Student: The target is subunit F of a V-type ATP synthase from Bacillota, or possibly one domain of it: MYRVAILGDRESVLAFQALGLEIYSPHDSGETRDTLDRLAREDVGVIFITEQLAVQIPETIARYDDALTPAVILIPSGAGSLGIGMDKINRNVEKAVGSNIL

The starting binder is a nanobody, numbered sequentially along its chain: QVQLVESGGALVQPGGSLRLSCAASGFAVRTAWLRWYRQAPGKEREWVAGMIGERALTSYEDSVKGRFTISRDDARNTVYLQMNSLKPEDTAVYYCNVLRLRSYWGQGTQVTVSS

The two are predicted to dock like this:
């Protein structure tokens, strides 16, 4: 059983809720760091994060660069990026955990 | 195969400027999360600057903000770090890095800021 989470502004991530992803919409860089680190401590397998949030917490992201879990994966944000984001999520979840769970 | 090759490191006087280059192959810099790190003797490698995605979103470590600028040339598939107002504490080996499910590193280039 693998948990998959996505962090981003509500507008960018809400559509993924229907796919069973845990949705988080932190409001600032401090909350974003705390959420990502907490999810890592909870053994979440894959954490997707929008580029806009990730750019605010570069050192936190770097902490997980080479970790087997969580696999921290950046995605574009905004409505125009949903199709690209979904495809990237499917490919990276399959690669990280050996099967497509979506 | 991902490859990153840094160049441009040199000895410079305090207050001077230097531009580092990172030639990339095996991926397009336009769509990647590009980062510069540095490692001073006896210290852990630390993040310096980053640029991400087609929008070229940038971020900088506080001590280099306003002095360093990350940029890229998509046609040459090259990433740059322009370093101005250099200080002795900027002395380090500088590494180019890309995150693509895992980190890939260049060999590093030495920057020395000394009178």
């Amino acid at each position: 059983m693998y948990r998959v989470a996505i962090l981003g502004d509500r507008e960018s991530v809400l559509a993924f809720q229907a796919l069973g992803l845990e949705i988080y919409s932190p409001h600032d860089s401090g909350e974003t760091r705390d959420t990502l680190d907490r999810l890592a401590r909870e053994d979440v397998g894959v954490i997707f994060i929008t580029e806009q949030l990730a750019v605010q917490i570069p050192e936190t992201i770097a902490r997980y660069d080479d970790a087997l879990t969580p696999a921290v994966i950046l995605i574009p944000s905004g409505a125009g990026s949903l199709g690209i984001g979904m495809d990237k999520i499917n490919r990276n979840v399959e690669k990280a955990v050996g099967s497509n769970i979506l | 195969q991902v490859q990153l090759v840094e160049s441009g490191g040199a000895l410079v006087q305090p207050g001077g400027s230097l531009r580092l280059s990172c030639a990339a192959s095996g991926f397009a810099v336009r769509t990647a999360w590009l980062r510069w790190y540095r490692q001073a003797p006896g210290k852990e490698r630390e993040w310096v600057a980053g640029m991400i995605g087609e929008r070229a979103l940038t971020s900088y470590e506080d001590s280099v903000k306003g002095r360093f600028t990350i940029s890229r040339d998509d046609a040459r598939n090259t990433v740059y770090l322009q370093m101005n107002s250099l200080k002795p504490e900027d002395t380090a080996v500088y590494y180019c890095n890309v995150l693509r499910l895992r980190s890939y590193w260049g060999q590093g280039t030495q920057v020395t800021v000394s009178s």

How does it sit on the target?

Tutor: The binder's Trp33, in CDR1, rests against target Ile61 and Leu74, while its Arg35 forms a salt bridge with target Asp65. Framework Trp47 covers the target's helical Pro58 and Glu59. CDR2 lies across target Glu51, Gln52 and Val55, and CDR3 reaches target Asp65, Asn92 and Lys95. All these structures, and every shift in binding we discuss, come from computation and have no experimental confirmation.

Student: Each trial mutates the incumbent, the best design so far. What does L57F/L101V do?

Tutor: It is predicted to weaken binding. In the incumbent, CDR2 Leu57 leans on target Glu51 and Gln52, and CDR3 Leu101 on target Asn92 and Lys95. The mutant cannot be placed reliably, so its contacts are unknown. A bulkier ring or a shorter valine could each spoil the fit.

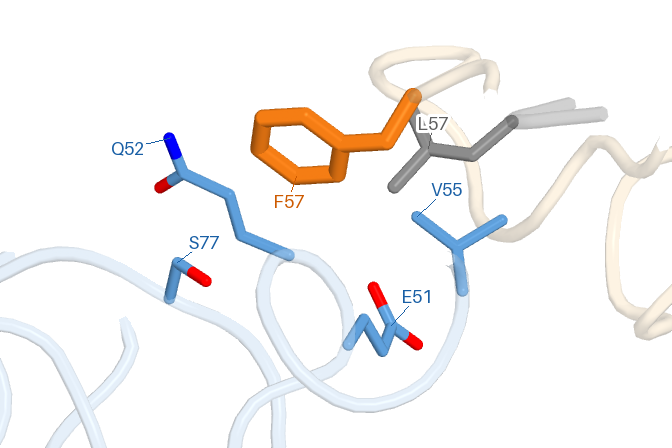
L57F is shown with target Glu51, Gln52, Val55 and Ser77, with the old side chain gray, the new one orange and the target's residues blue. Each close-up shows one of several predicted models, with close polar atoms joined by dashes; the discussion ignores those that don't recur across predictions.

Student: And L57S by itself?

Tutor: Predicted affinity decreases sharply, and no dependable pose emerges. Serine probably leaves too little nonpolar surface against the carbon stretches of target Glu51 and Gln52. This single mutation shows that the binder's Leu57 matters.

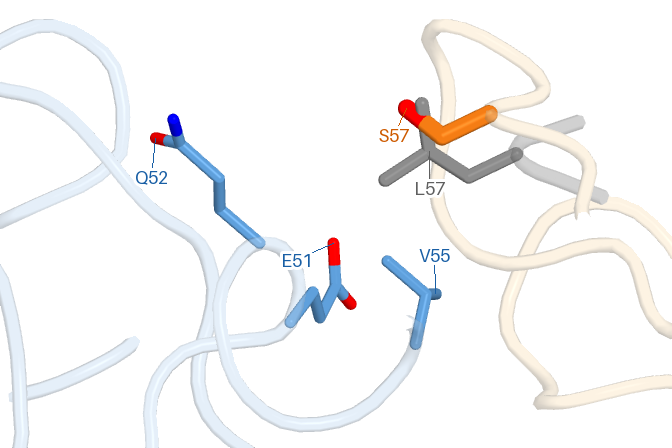
L57S is shown with target Glu51, Gln52 and Val55.

Student: What about R55E/S103E?

Tutor: The pair is predicted to be strongly deleterious. CDR2 Arg55 only grazes target Gln52 and Ser77, but CDR3 Ser103 hydrogen-bonds to target Asp65. A glutamate there might repel that aspartate, though with an uncertain pose and both positions changed, this remains a guess.

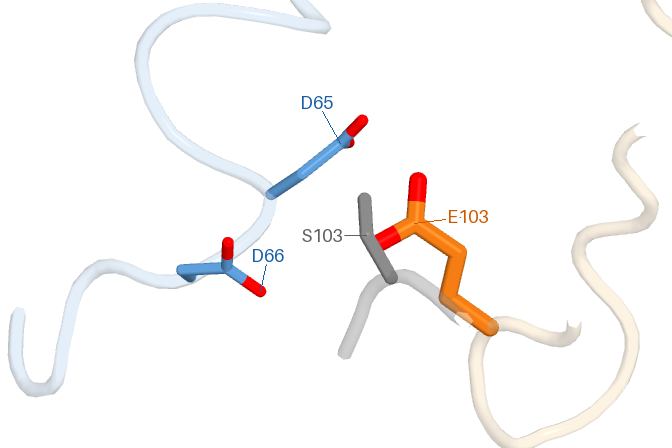
S103E is shown beside target Asp65 and Asp66.

Student: How does R35L/L99Y fare?

Tutor: The predicted effect is negative, with no trustworthy placement. The binder's Arg35 and CDR3 Leu99 both meet target Asp65 in the incumbent. Leucine cannot replace the arginine's salt bridge, and tyrosine needs more room than Leu99, so either could be responsible.

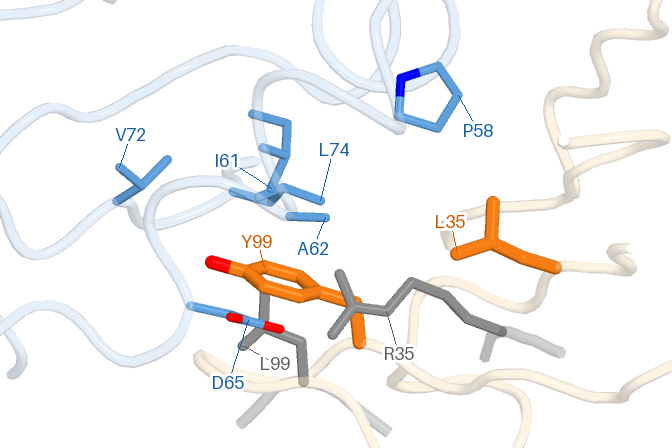
L99Y and R35L are shown with target Pro58, Ile61, Ala62, Asp65, Val72 and Leu74.

Student: What happens with I52F/S59A in CDR2?

Tutor: It is predicted to weaken binding greatly. The binder's Ile52 nestles among target Glu51, Val55 and Leu74, and its Ser59 hydrogen-bonds to the backbone of target Val55. The mutant's position is unresolved, but phenylalanine may crowd that spot, and alanine lacks the hydroxyl for the bond.

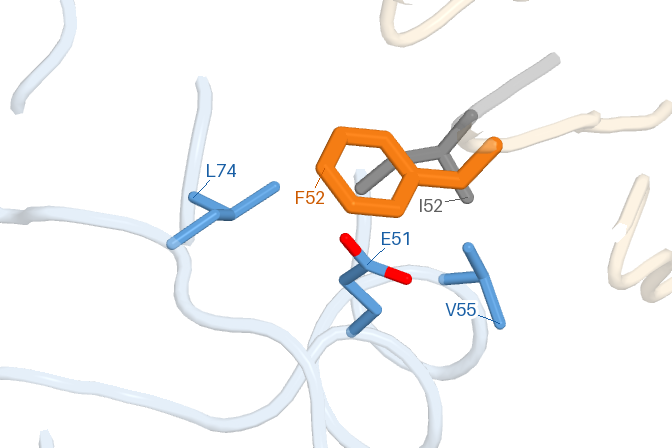
I52F is shown among target Glu51, Val55 and Leu74.

Student: And L99I/L101R in CDR3?

Tutor: Predicted affinity falls steeply, again without a reliable pose. Isoleucine changes the shape presented to target Asp65, while arginine brings positive charge to where the binder's Leu101 touches target Asn92 and Lys95. Repulsion from the lysine is plausible but unproven.

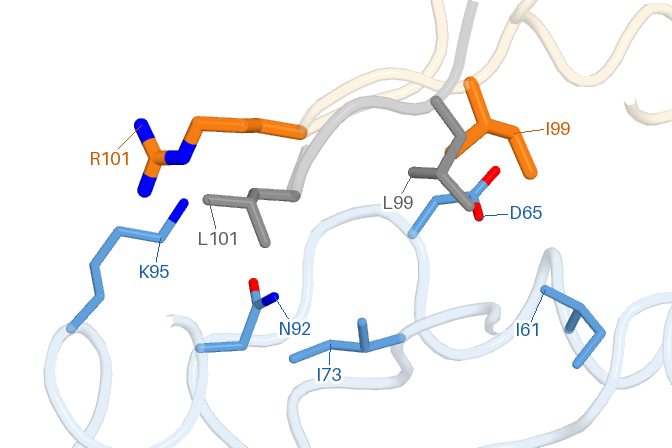
L101R and L99I are shown with target Ile61, Asp65, Ile73, Asn92 and Lys95.

Student: What does I52M do alone?

Tutor: It is predicted to be deleterious. Methionine keeps the hydrophobic character of the binder's Ile52, yet no convincing arrangement replaces the old contacts with target Glu51, Val55 and Leu74. Together with the phenylalanine trial, this suggests limited room for longer side chains.

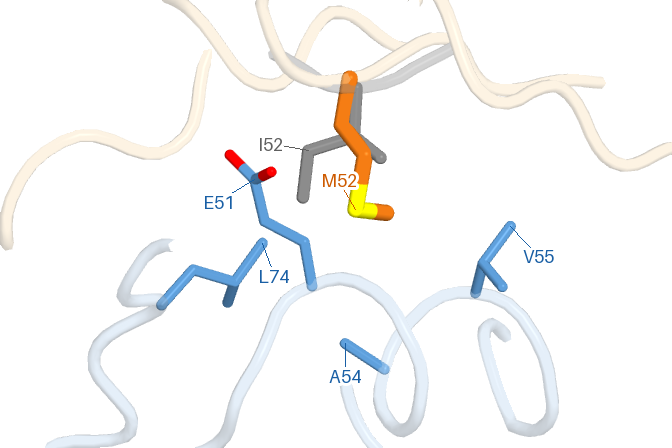
I52M is shown with target Glu51, Ala54, Val55 and Leu74.

Student: How about R55S?

Tutor: This is predicted to be neutral. Where the binder's arginine only brushes target Gln52 and Ser77, serine hydrogen-bonds to target Glu51, and binder Trp33 gains contact with target Pro58. However, binder Ser59 loses its bond to target Val55, and binder Leu99 leaves target Asp65. Gains and losses seem to cancel, so the incumbent stays.

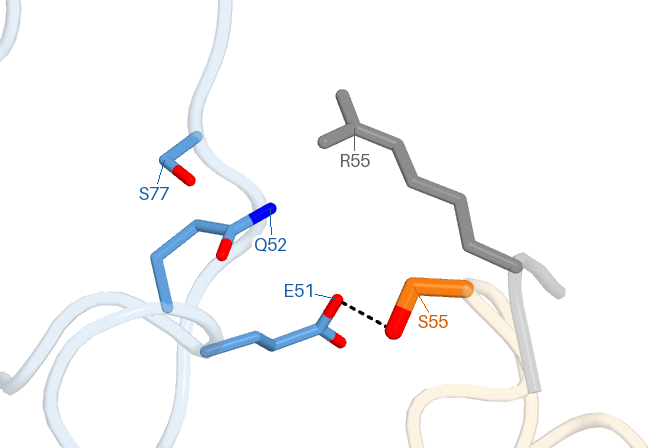
R55S is shown with target Glu51, Gln52 and Ser77.

Student: What comes of S59E/S103R?

Tutor: The predicted effect is strongly negative. Both binder serines use small hydroxyl groups to make hydrogen bonds, Ser59 to the backbone of target Val55 and Ser103 to target Asp65. Arginine might seem a natural partner for aspartate, but the mutant has no credible pose. One or both of these long, charged replacements may not fit.

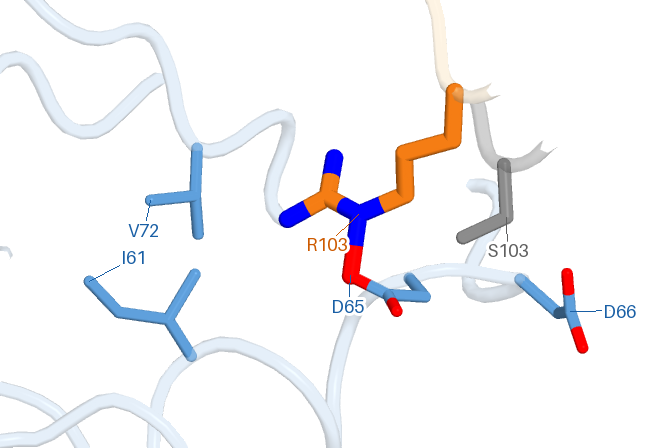
S103R is shown with target Ile61, Asp65, Asp66 and Val72.

Student: And R102P?

Tutor: Proline here is predicted to weaken binding, and leaves the placement in doubt. The binder's Arg102 has only glancing contact with target Asp65 and Asp66, which explains little. Its charge may still attract that acidic loop, or proline may distort the CDR3 backbone.

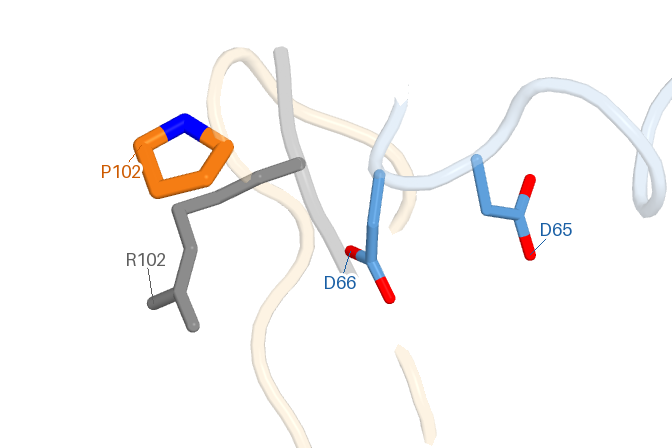
R102P is shown near target Asp65 and Asp66.

Student: What about L99V/L101M?

Tutor: Predicted affinity is essentially unchanged, and the pair is not kept. The binder's Val99 only skims target Asp65, and its Met101 finds no lasting partner in place of target Asn92 and Lys95. The original leucine contacts therefore look dispensable, at least when the replacements are these nonpolar residues.

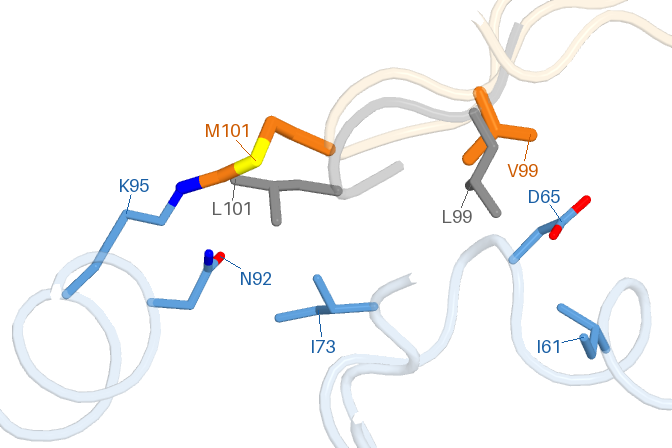
L101M and L99V are shown with target Ile61, Asp65, Ile73, Asn92 and Lys95.

Student: What does I52S/R55D do?

Tutor: It is predicted to strengthen binding, and becomes the incumbent. The binder's Ser52 gives up the isoleucine's contacts with target Val55 and Leu74 but hydrogen-bonds to target Glu51. Its Asp55 bonds to both the side chain and backbone of target Ser77. The backbones of binder Gly53, Glu54 and Asp55 also bond to target Glu51. Elsewhere, binder Trp33 gains target Pro58, while binder Trp47 loses target Glu59.

Student: Doesn't the binder's Asp55 repel target Glu51?

Tutor: The like charges do lie close, but the hydrogen bonds apparently outweigh that. A smaller residue at binder position 52 may let the loop close around the carboxylate. Neither mutation is tested alone, so the credit belongs to the pair.

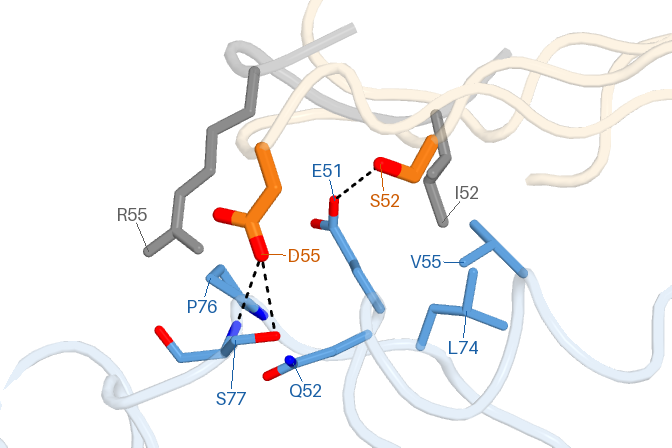
R55D and I52S are shown with target Glu51, Gln52, Val55, Leu74, Pro76 and Ser77.

Student: How does S103N compare with that incumbent?

Tutor: Predicted affinity decreases. The binder's Ser103 now simply rests against target Asp65. Asparagine keeps that contact and bonds to the aspartate's backbone, while binder Tyr37 gains a hydrogen bond to the same residue. These contacts do not explain the decline, a reminder that extra hydrogen bonds need not help.

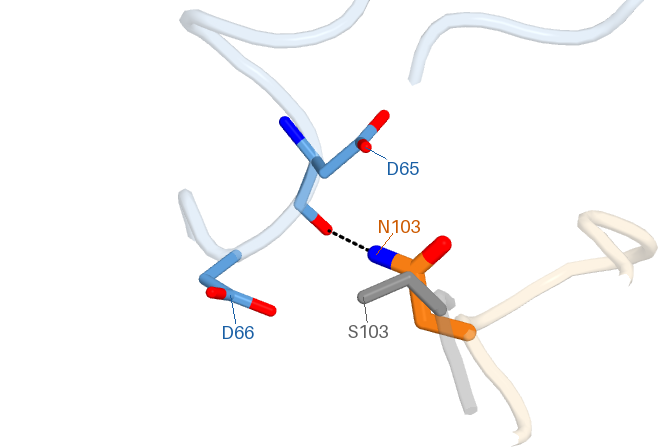
S103N is shown beside target Asp65 and Asp66.

Student: And L34A/E54H?

Tutor: The pair is predicted to be beneficial and is carried forward. Binder position 34, in CDR1, has no persistent target contact with either side chain. In CDR2, His54 keeps the glutamate's backbone bond to target Glu51 and its contact with target Pro76, and also reaches target Ile84, although binder Gly53 loses its bond to target Glu51. The ring may suit these nonpolar neighbors, and removing a negative charge may ease repulsion. An indirect contribution from the binder's Ala34 cannot be excluded.

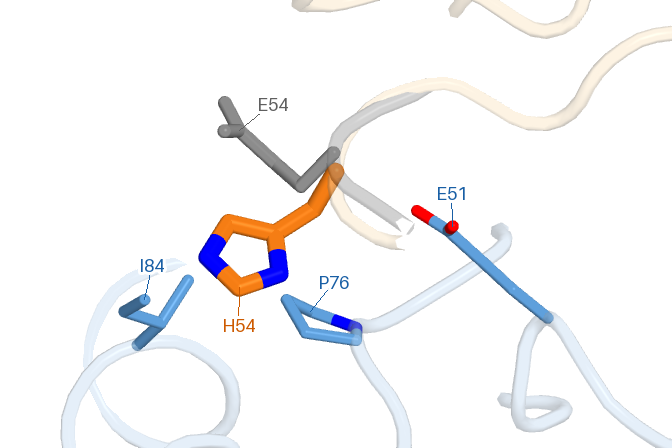
E54H is shown with target Glu51, Pro76 and Ile84.

Student: What happens with D55P/L101H?

Tutor: A large negative effect is predicted, and the pose becomes unreliable. Proline has neither the backbone NH nor the carboxylate that the binder's Asp55 can offer target Glu51 and Ser77. That is a likely cause, but histidine also replaces binder Leu101, which now lies against target Ile73 and Asn92.

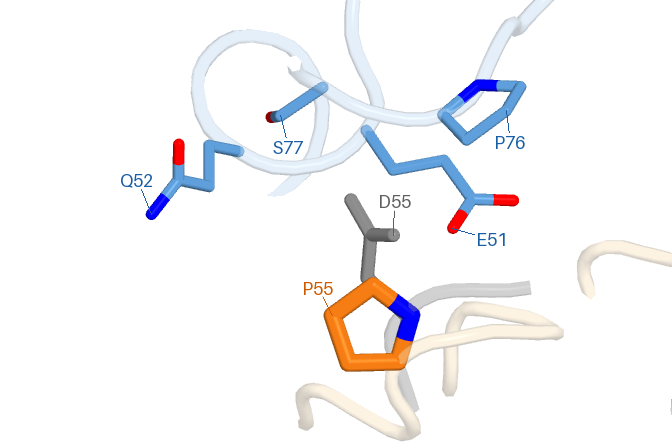
D55P is shown with target Glu51, Gln52, Pro76 and Ser77.

Student: What about R30S in CDR1?

Tutor: It is predicted to be neutral. Neither arginine nor serine makes sustained contact with the target, which fits the lack of change. The incumbent retains its Arg30.

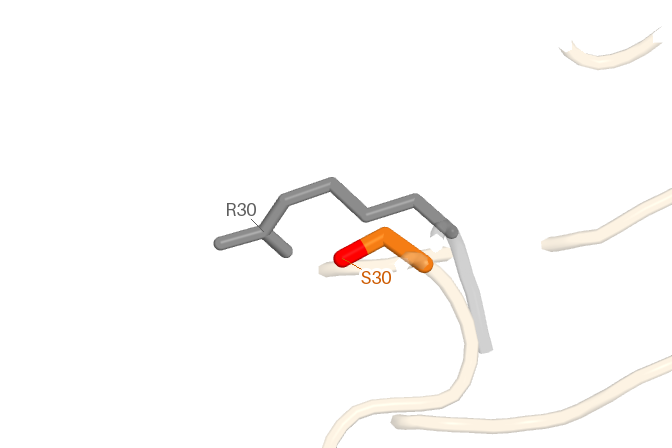
R30S is shown with no target residue close enough to be drawn.

Student: And W33Y?

Tutor: Predicted affinity increases, making this the new incumbent. The binder's Trp33 by now touches target Ala54, Val55, Pro58, Ile61 and Leu74, whereas tyrosine keeps only Ile61 and Leu74. The smaller ring may sit more comfortably, but the contacts alone do not account for the gain.

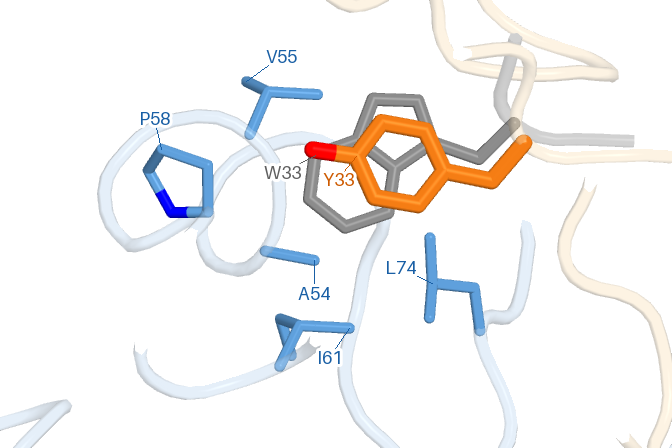
W33Y is shown with target Ala54, Val55, Pro58, Ile61 and Leu74.

Student: Which design comes out best overall?

Tutor: The one carrying W33Y/L34A/I52S/E54H/R55D, which has a confidently modelled interface and is predicted to bind far better than the start: QVQLVESGGALVQPGGSLRLSCAASGFAVRTAYARWYRQAPGKEREWVAGMSGHDALTSYEDSVKGRFTISRDDARNTVYLQMNSLKPEDTAVYYCNVLRLRSYWGQGTQVTVSS

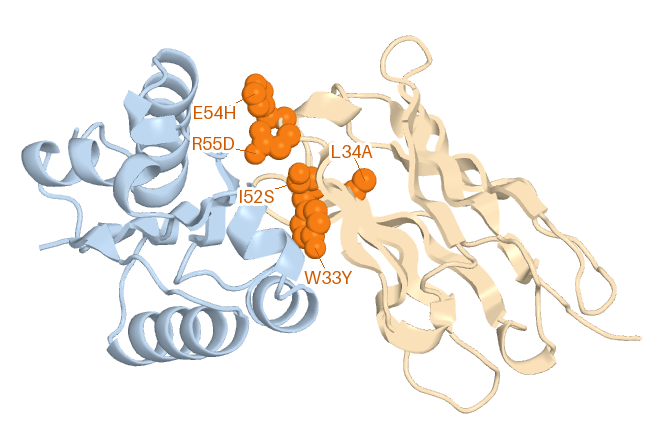
The whole final complex is shown with the target pale blue, the binder pale orange and the side chains that differ from the start as orange spheres.

Student: So what does this target want from a binder?

Tutor: The predictions favor a CDR2 that cradles target Glu51 in hydrogen bonds, from a small Ser52 and the backbone of residues 54 and 55. In that loop, Asp55 engages target Ser77 and His54 lies against target Pro76, though each arrived with a partner mutation. The target's nonpolar surface suits an aromatic at binder position 33, preferably tyrosine, over target Ile61 and Leu74. It also takes binder Trp47 on target Pro58 and binder Leu57 against target Gln52 and Val55.

The favored design keeps its Arg35 salt bridge to target Asp65 and its Ser59 bond to the backbone of target Val55, although neither is tested alone. Its Ser103 stays small beside target Asp65, with a backbone bond to target Asp66. Binder positions 99 and 101 tolerate some nonpolar substitution, and position 30 seems to matter little.

On the binder, the predictions argue against methionine at 52, serine at 57, proline at 102 and asparagine at 103. With less certainty, since they come from paired mutations, they also discourage phenylalanine at 52, proline at 55, arginine at 101 and long, charged side chains at 59 or 103.